Interviewer: The target is a transcription regulator PadR N-terminal domain-containing protein from the Bacteroidota/Chlorobiota group.

Target sequence: MYICHMYSSELIKGTLKTIVLNLLKEQGRMYGYEITQRVKELTDEKIQITEGALYPTLHSLEKQGQLKTEKEYIGKRVRKYYSLTEEGKVMADERVNEFADFINTMKFLLDLKGGINNA

Starting nanobody: EVQLVESGGGLVQPGGSLRLSCAASGRSISTDFMAWYRQAPGKGRELVAGITASGETIYADSVKGRFTISRDNAKNTLYLQMNSLRPEDTAVYYCAARKPFGGPRSPRDPSSWDYWGQGTLVTVSS

Folding the sequences together gives this model.
């Protein structure tokens, strides 16, 4: 049994938009709760997005033209689905590529400073 | 230094096809976001098509289904296959590139591109 840990906000700064965009690129359209659950599942509960962080992020991305929304009625309830726009797909890819480069840069820097080769 | 050189422009009849090439030198484009822009007389530059390093594409609505952007990283070259050409496609076509750094920026913003070619003229006229 694992104790799930959330990374510090300092360590994850700026990653929420990248996580959301990449997830929607890979999974297609999703509604908000579904996004939170899928991220939790994919990261073995190490990343747990709060609704307080998720919905403002979704709104910001929609306002910027990277997401589009659809409403579906499930009985009397309305479910709002999010999916990437065409611009959103290319910007998601660019965000992921930049982040991957940042990760590789930090791995190089830390390996040099640590002198430990993850043995 | 870094150069982008377009070729393949010319005069073509409506309904015809052209293939534009953009040869890059001075840096590898393999990690770059690449694009074709065009500028018609008296208008600003507008995005025609873009392609990321991993192959995601974006197209202007006016060219969807007619134009295809592609890249060949081994030849350090970007392509635009233009089919079913129309008189309104007449413009100078520019190759553009941007490095993978500096944060994400809209592909539709001409100011977001680090490198530009000189342009190649495409004229579609009967």

Designer: Every structure and every verdict on binding here comes from prediction, not measurement.

Interviewer: The first trial is S106M, numbering the nanobody sequentially. Is this variant predicted to lose affinity?

Designer: Yes, a great deal, so the starting design stays the parent. S106, in the binder's CDR3 loop, hydrogen-bonds to target E87, and the variant has no reliable docked position. Methionine is longer and lacks the hydroxyl, so it probably gives up that bond and crowds the site.

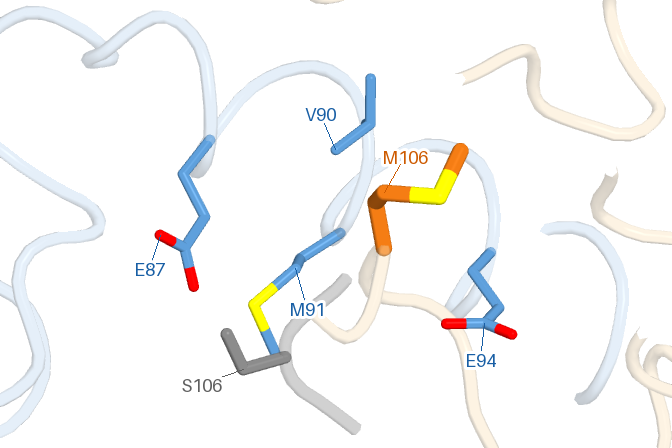
S106M overlaid on the parent's pose near target E87, V90, M91 and E94, with the old side chain gray, the new one orange and target residues blue. Throughout, dashed lines are the polar contacts of just the one model drawn; the text follows the consensus of the predictions, so the two can differ.

Interviewer: How would F101H+G102H change the modelled interaction?

Designer: It would strengthen it in the model, and this becomes the parent. In CDR3, H101 lies against target D101 as the phenylalanine does, while H102 has no steady partner. The backbone hydrogen bonds from binder positions 102 and 103 to target E98 disappear, as does the contact between binder P107 and target M91. These contacts don't explain the gain.

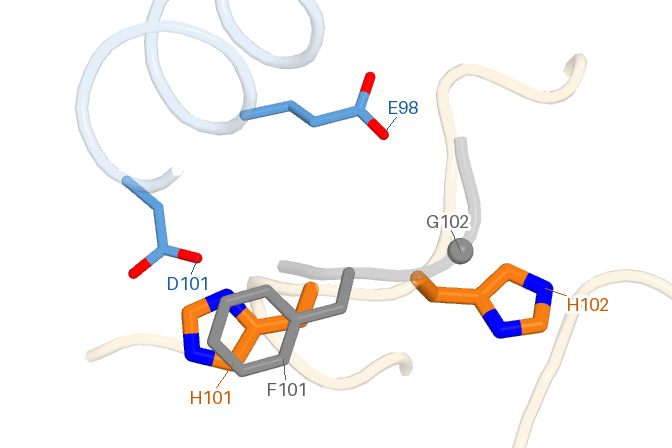
F101H+G102H with target E98 and D101.

Interviewer: Pick the word for the predicted binding of T31E+K99G: stronger or weaker?

Designer: Neither; about equal, and the parent stays. Binder T31 in CDR1 and K99 in CDR3 make no lasting contact with the target. Afterwards, E31 only grazes target N97 and G99 still has no partner, which is probably why so little changes.

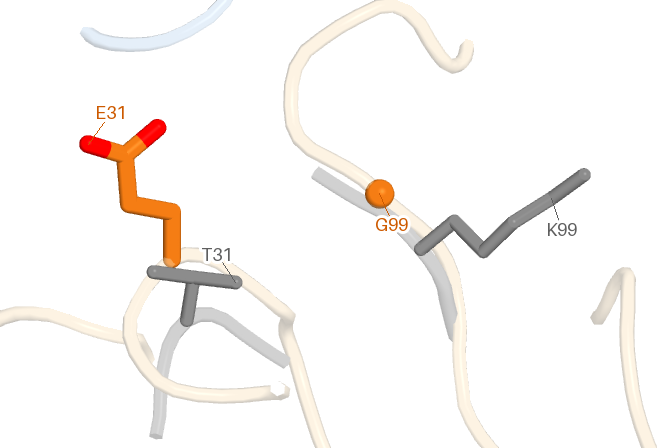
T31E+K99G, with no target residue near enough to draw.

Interviewer: Would E56D+I58T be expected to bind more weakly than the parent, or more strongly?

Designer: Far more weakly, by prediction, so it is dropped. In the parent's CDR2, E56 rests against target K25 and D93 and forms a salt bridge with K25, while I58 covers target E86, E87 and V90. The variant cannot be placed with confidence. Aspartate has less reach and threonine offers less nonpolar surface, so either could be responsible.

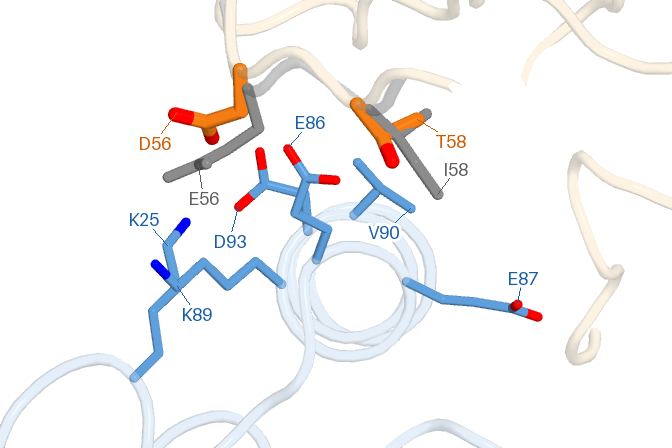
E56D+I58T overlaid on the parent's pose, near target K25, E86, E87, V90 and D93.

Interviewer: Does E56D+P107K strengthen or weaken the modelled complex?

Designer: It weakens it sharply, leaving no dependable pose, and the parent stays. Besides shortening binder E56, it removes the CDR3 proline that sits against target E87. Lysine might seem suited to a glutamate neighbor, but proline may be holding the loop in shape. E56D appears in both of these losses, though never alone, so its share is unknown.

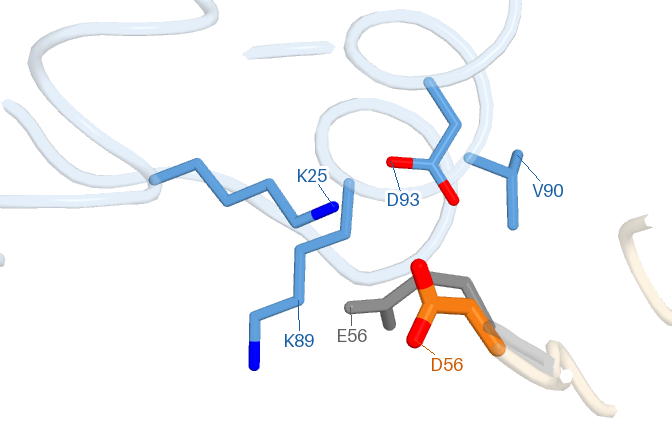
E56D overlaid on the parent's pose, beside target K25, K89, V90 and D93.

Interviewer: Could Y59R+P104Y cost the binder some of its predicted grip?

Designer: No, the predicted grip tightens, and this is the new parent. In CDR2, Y59 only brushes target E86, whereas R59 makes a salt bridge and a backbone hydrogen bond with it. In CDR3, P104 meets only target R95. Y104 keeps that contact, hydrogen-bonds to target T18, and adds packing and a backbone hydrogen bond with target E98. Binder E56 also gains contact with target V90. Both the complementary charge and the larger ring plausibly help.

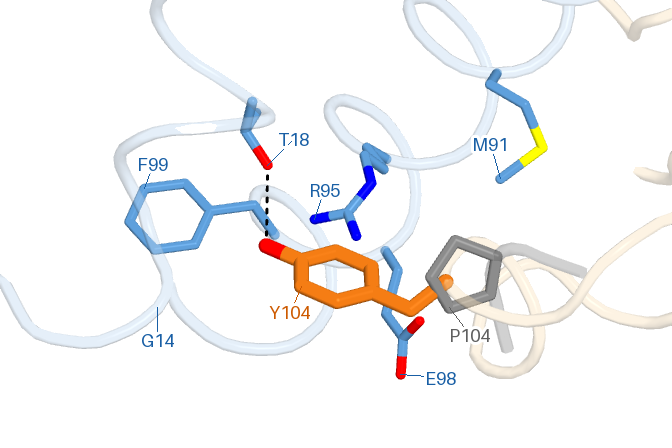
P104Y among target T18, M91, R95 and E98.

Interviewer: Does the S54G+H102G+Y104P variant lose computed affinity?

Designer: Yes, computed affinity falls, so it isn't kept. Binder S54, in CDR2, hydrogen-bonds to target D93, which glycine hardly reaches. Proline at 104 retains target R95 but gives up T18 and E98, and G102 loses a faint touch on E98. The lost contacts at 54 and 104 seem the likelier causes, though the trial can't separate them.

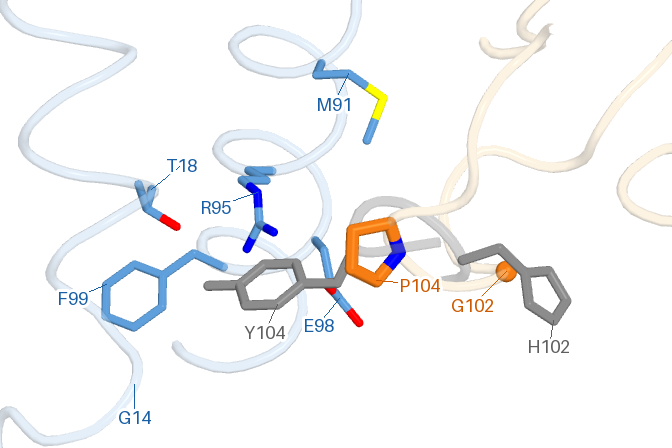
H102G+Y104P with target T18, M91, R95 and E98.

Interviewer: How would P100A+H102W change the predicted interaction?

Designer: It would weaken it greatly, with no trustworthy pose predicted, and the parent stands. In CDR3, P100 sits against target N97 and H102 skims target E98. Alanine may loosen a loop that proline stiffens, or tryptophan may be too bulky here.

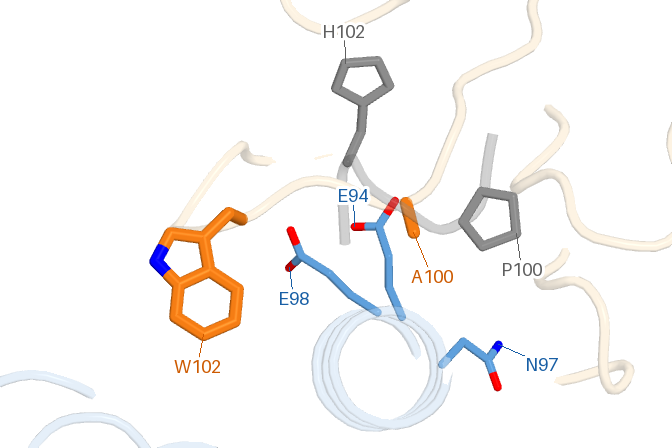
P100A+H102W with target E94, N97 and E98.

Interviewer: Stronger or weaker: which fits the predicted binding of T52H+S54N+Y104F?

Designer: Weaker, by a wide margin, so it is set aside. Binder T52, in CDR2, nestles against target V90 and D93, and both T52 and S54 hydrogen-bond to D93. Histidine may not fit that small space. Asparagine also changes the reach at 54, and phenylalanine removes the hydroxyl at 104, where tyrosine bonds to target T18. Without a reliable structure, none can be singled out.

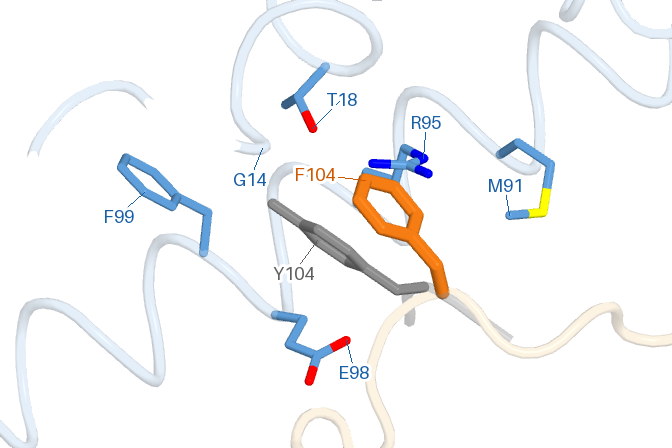
Y104F overlaid on the parent's pose, near target T18, M91, R95 and E98.

Interviewer: Would T52E+H102R+Y104K be expected to bind more weakly than the parent, or more strongly?

Designer: Much more weakly, most likely, and it isn't carried forward. The prediction finds no convincing placement. Glutamate at binder 52 would put a negative charge beside target D93 in place of a hydrogen bond. Lysine at 104 would trade an aromatic ring for a positive charge near target R95. Either repulsion could matter, while the effect of arginine at the lightly engaged 102 is unclear.

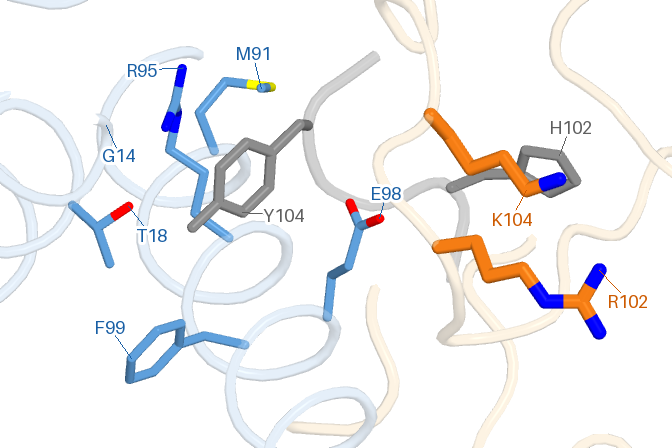
H102R+Y104K overlaid on the parent's pose, near target T18, M91, R95 and E98.

Interviewer: Does P100H+H102Y strengthen or weaken the computed complex?

Designer: It weakens it, and the parent stays. H100 exchanges proline's contact with target N97 for packing and a hydrogen bond with target D101, while Y102 only grazes target E98 and D101. Elsewhere, binder E56 loses target D93, framework K64 loses its salt bridge with target E86, and binder Y104 loses its bond to target T18. The local gain seems to come at the expense of the wider fit.

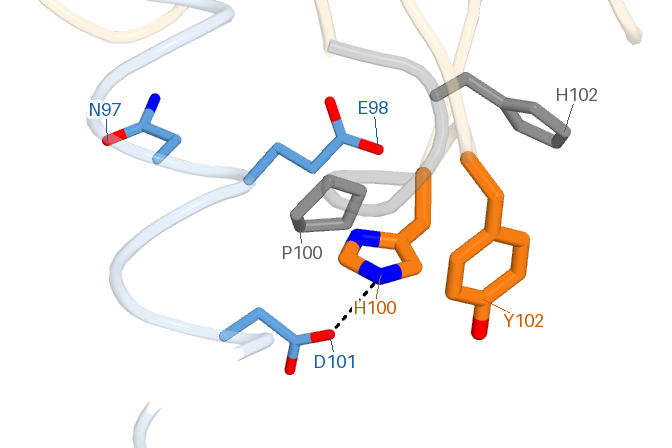
P100H+H102Y beside target N97, E98 and D101.

Interviewer: Could Y104F alone cost the binder some of its modelled grip?

Designer: No, the modelled grip tightens, and this becomes the parent. The ring leaves target T18 and E98 and settles against K17, L21, M91 and R95, with a backbone hydrogen bond to target Q66. Without its hydroxyl, it apparently suits a nonpolar patch made of leucine, methionine and the carbon stems of lysine and arginine. So Y104F by itself doesn't account for the loss with T52H+S54N+Y104F.

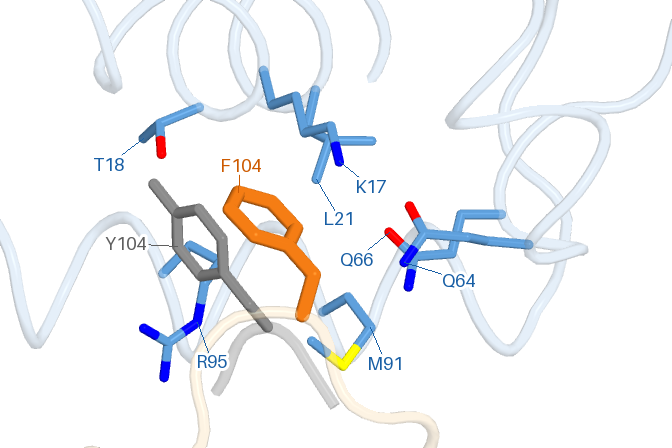
Y104F, with the old binder overlaid on the new pose, among target K17, L21, Q66, M91 and R95.

Interviewer: Is the S54N+E56T+H101F variant predicted to lose affinity?

Designer: No, it gains predicted affinity and takes over as parent. Going into this trial, binder S54 bonds to target N97; N54 keeps that bond and also leans on target D93. T56 retains glutamate's contacts with target K89 and V90 and hydrogen-bonds to D93, plausibly easing repulsion between two acids. F101 lies against target E98 and D101, where H101 only skims R95 and E98. Binder P100 gains target E94 and N97, while F104 lets go of target L21 and Q66. The credit belongs to the mutations as a set.

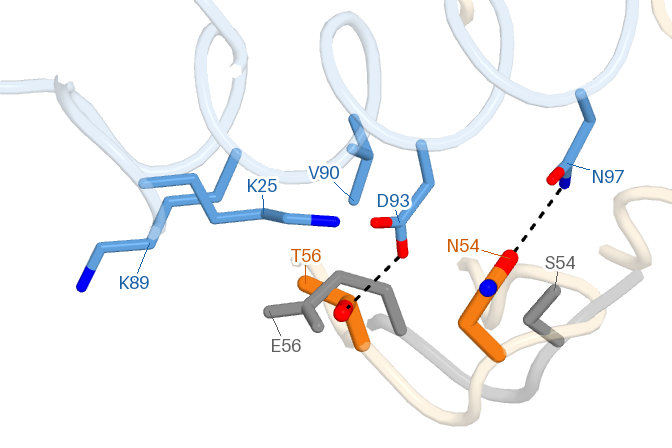
S54N+E56T with target K89, V90, D93 and N97.

Interviewer: How would N54L+T56N+F104P change the computed interaction?

Designer: It would weaken it severely in the model, so the parent holds. L54 still touches target D93 but loses the bond to N97, and N56 keeps a bond to D93 but leaves target V90. P104 retains only target R95, giving up K17 and M91. Binder P100 also loses contacts with target E94, R95 and E98. A regained salt bridge from binder R59 to target E86 apparently can't offset all that.

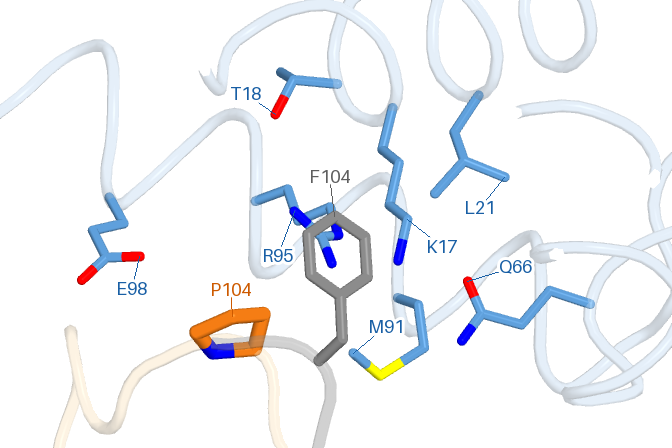
F104P among target K17, L21, M91, R95 and E98.

Interviewer: Which word suits the expected binding of I58Y+R98N, stronger or weaker?

Designer: Far weaker, with no credible pose predicted, and it is dropped. Binder I58 fits against target E86, E87 and V90, where tyrosine may be too large. R98, in CDR3, forms a salt bridge with target E94 that neutral asparagine cannot make. Either change could explain the loss.

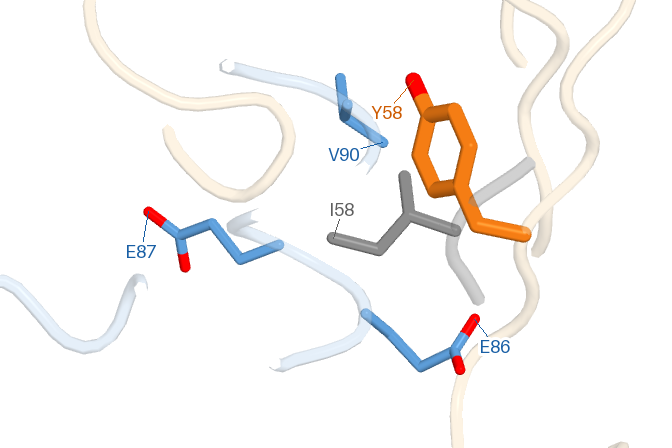
I58Y overlaid on the parent's pose, beside target E86, E87 and V90.

Interviewer: Would R108Y be predicted to bind more weakly than the parent, or more strongly?

Designer: More weakly, most likely, so the parent stays. R108, in CDR3, forms a salt bridge with target E87, while tyrosine merely rests against it, which suggests the charge matters. Binder P100 also loses target E94, R95 and N97. Binder R59 gains a backbone bond to target E86 and F104 reaches target E98, but these don't appear to compensate.

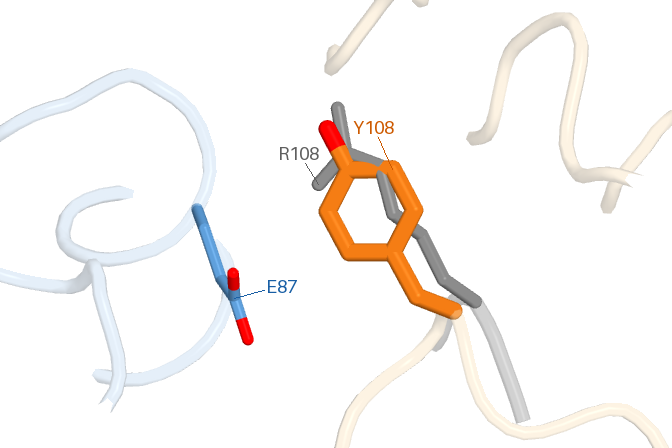
R108Y beside target E87.

Interviewer: Which design is best overall?

Designer: The one made by S54N+E56T+H101F. It has a confident modelled interface and is predicted to bind far better than the start. With position 101 back to phenylalanine, it differs from the start by S54N+E56T+Y59R+G102H+P104F.

Its sequence: EVQLVESGGGLVQPGGSLRLSCAASGRSISTDFMAWYRQAPGKGRELVAGITANGTTIRADSVKGRFTISRDNAKNTLYLQMNSLRPEDTAVYYCAARKPFHGFRSPRDPSSWDYWGQGTLVTVSS

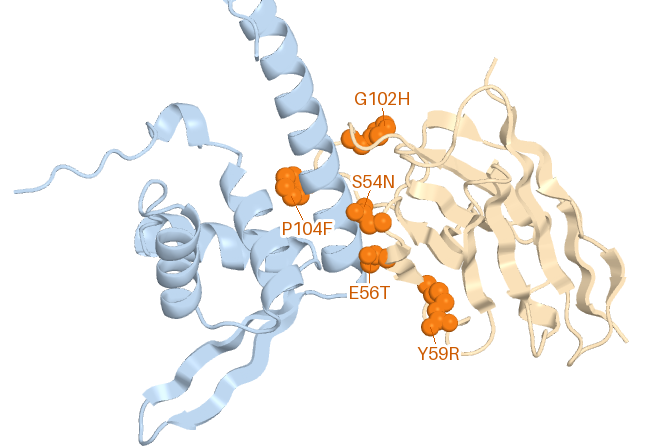
The whole final complex, with the target pale blue, the binder pale orange and side chains that differ from the start as orange spheres.

Interviewer: What does this target want from a binder?

Designer: The predictions favor complementing the target's acidic helical face, from E86 to D101. Positive binder side chains K64, R98 and R108 pair with target E86, E94 and E87, respectively. Compact, neutral polar residues supply hydrogen bonds: T52 and T56 to target D93, N54 to target N97, and S106 to target E87.

They also favor nonpolar packing, with binder F33 and I58 around target V90, F101 against target E98 and D101, and P100 and P107 retained in CDR3. The best-isolated preference is phenylalanine over tyrosine at binder 104, against target K17, M91 and R95.

They disfavor methionine at 106 and tyrosine at 108. Less certainly, because the mutations come in combinations, they argue against bulk or negative charge at 52, aspartate at 56, proline or lysine at 104, and replacing I58, R98 or P100.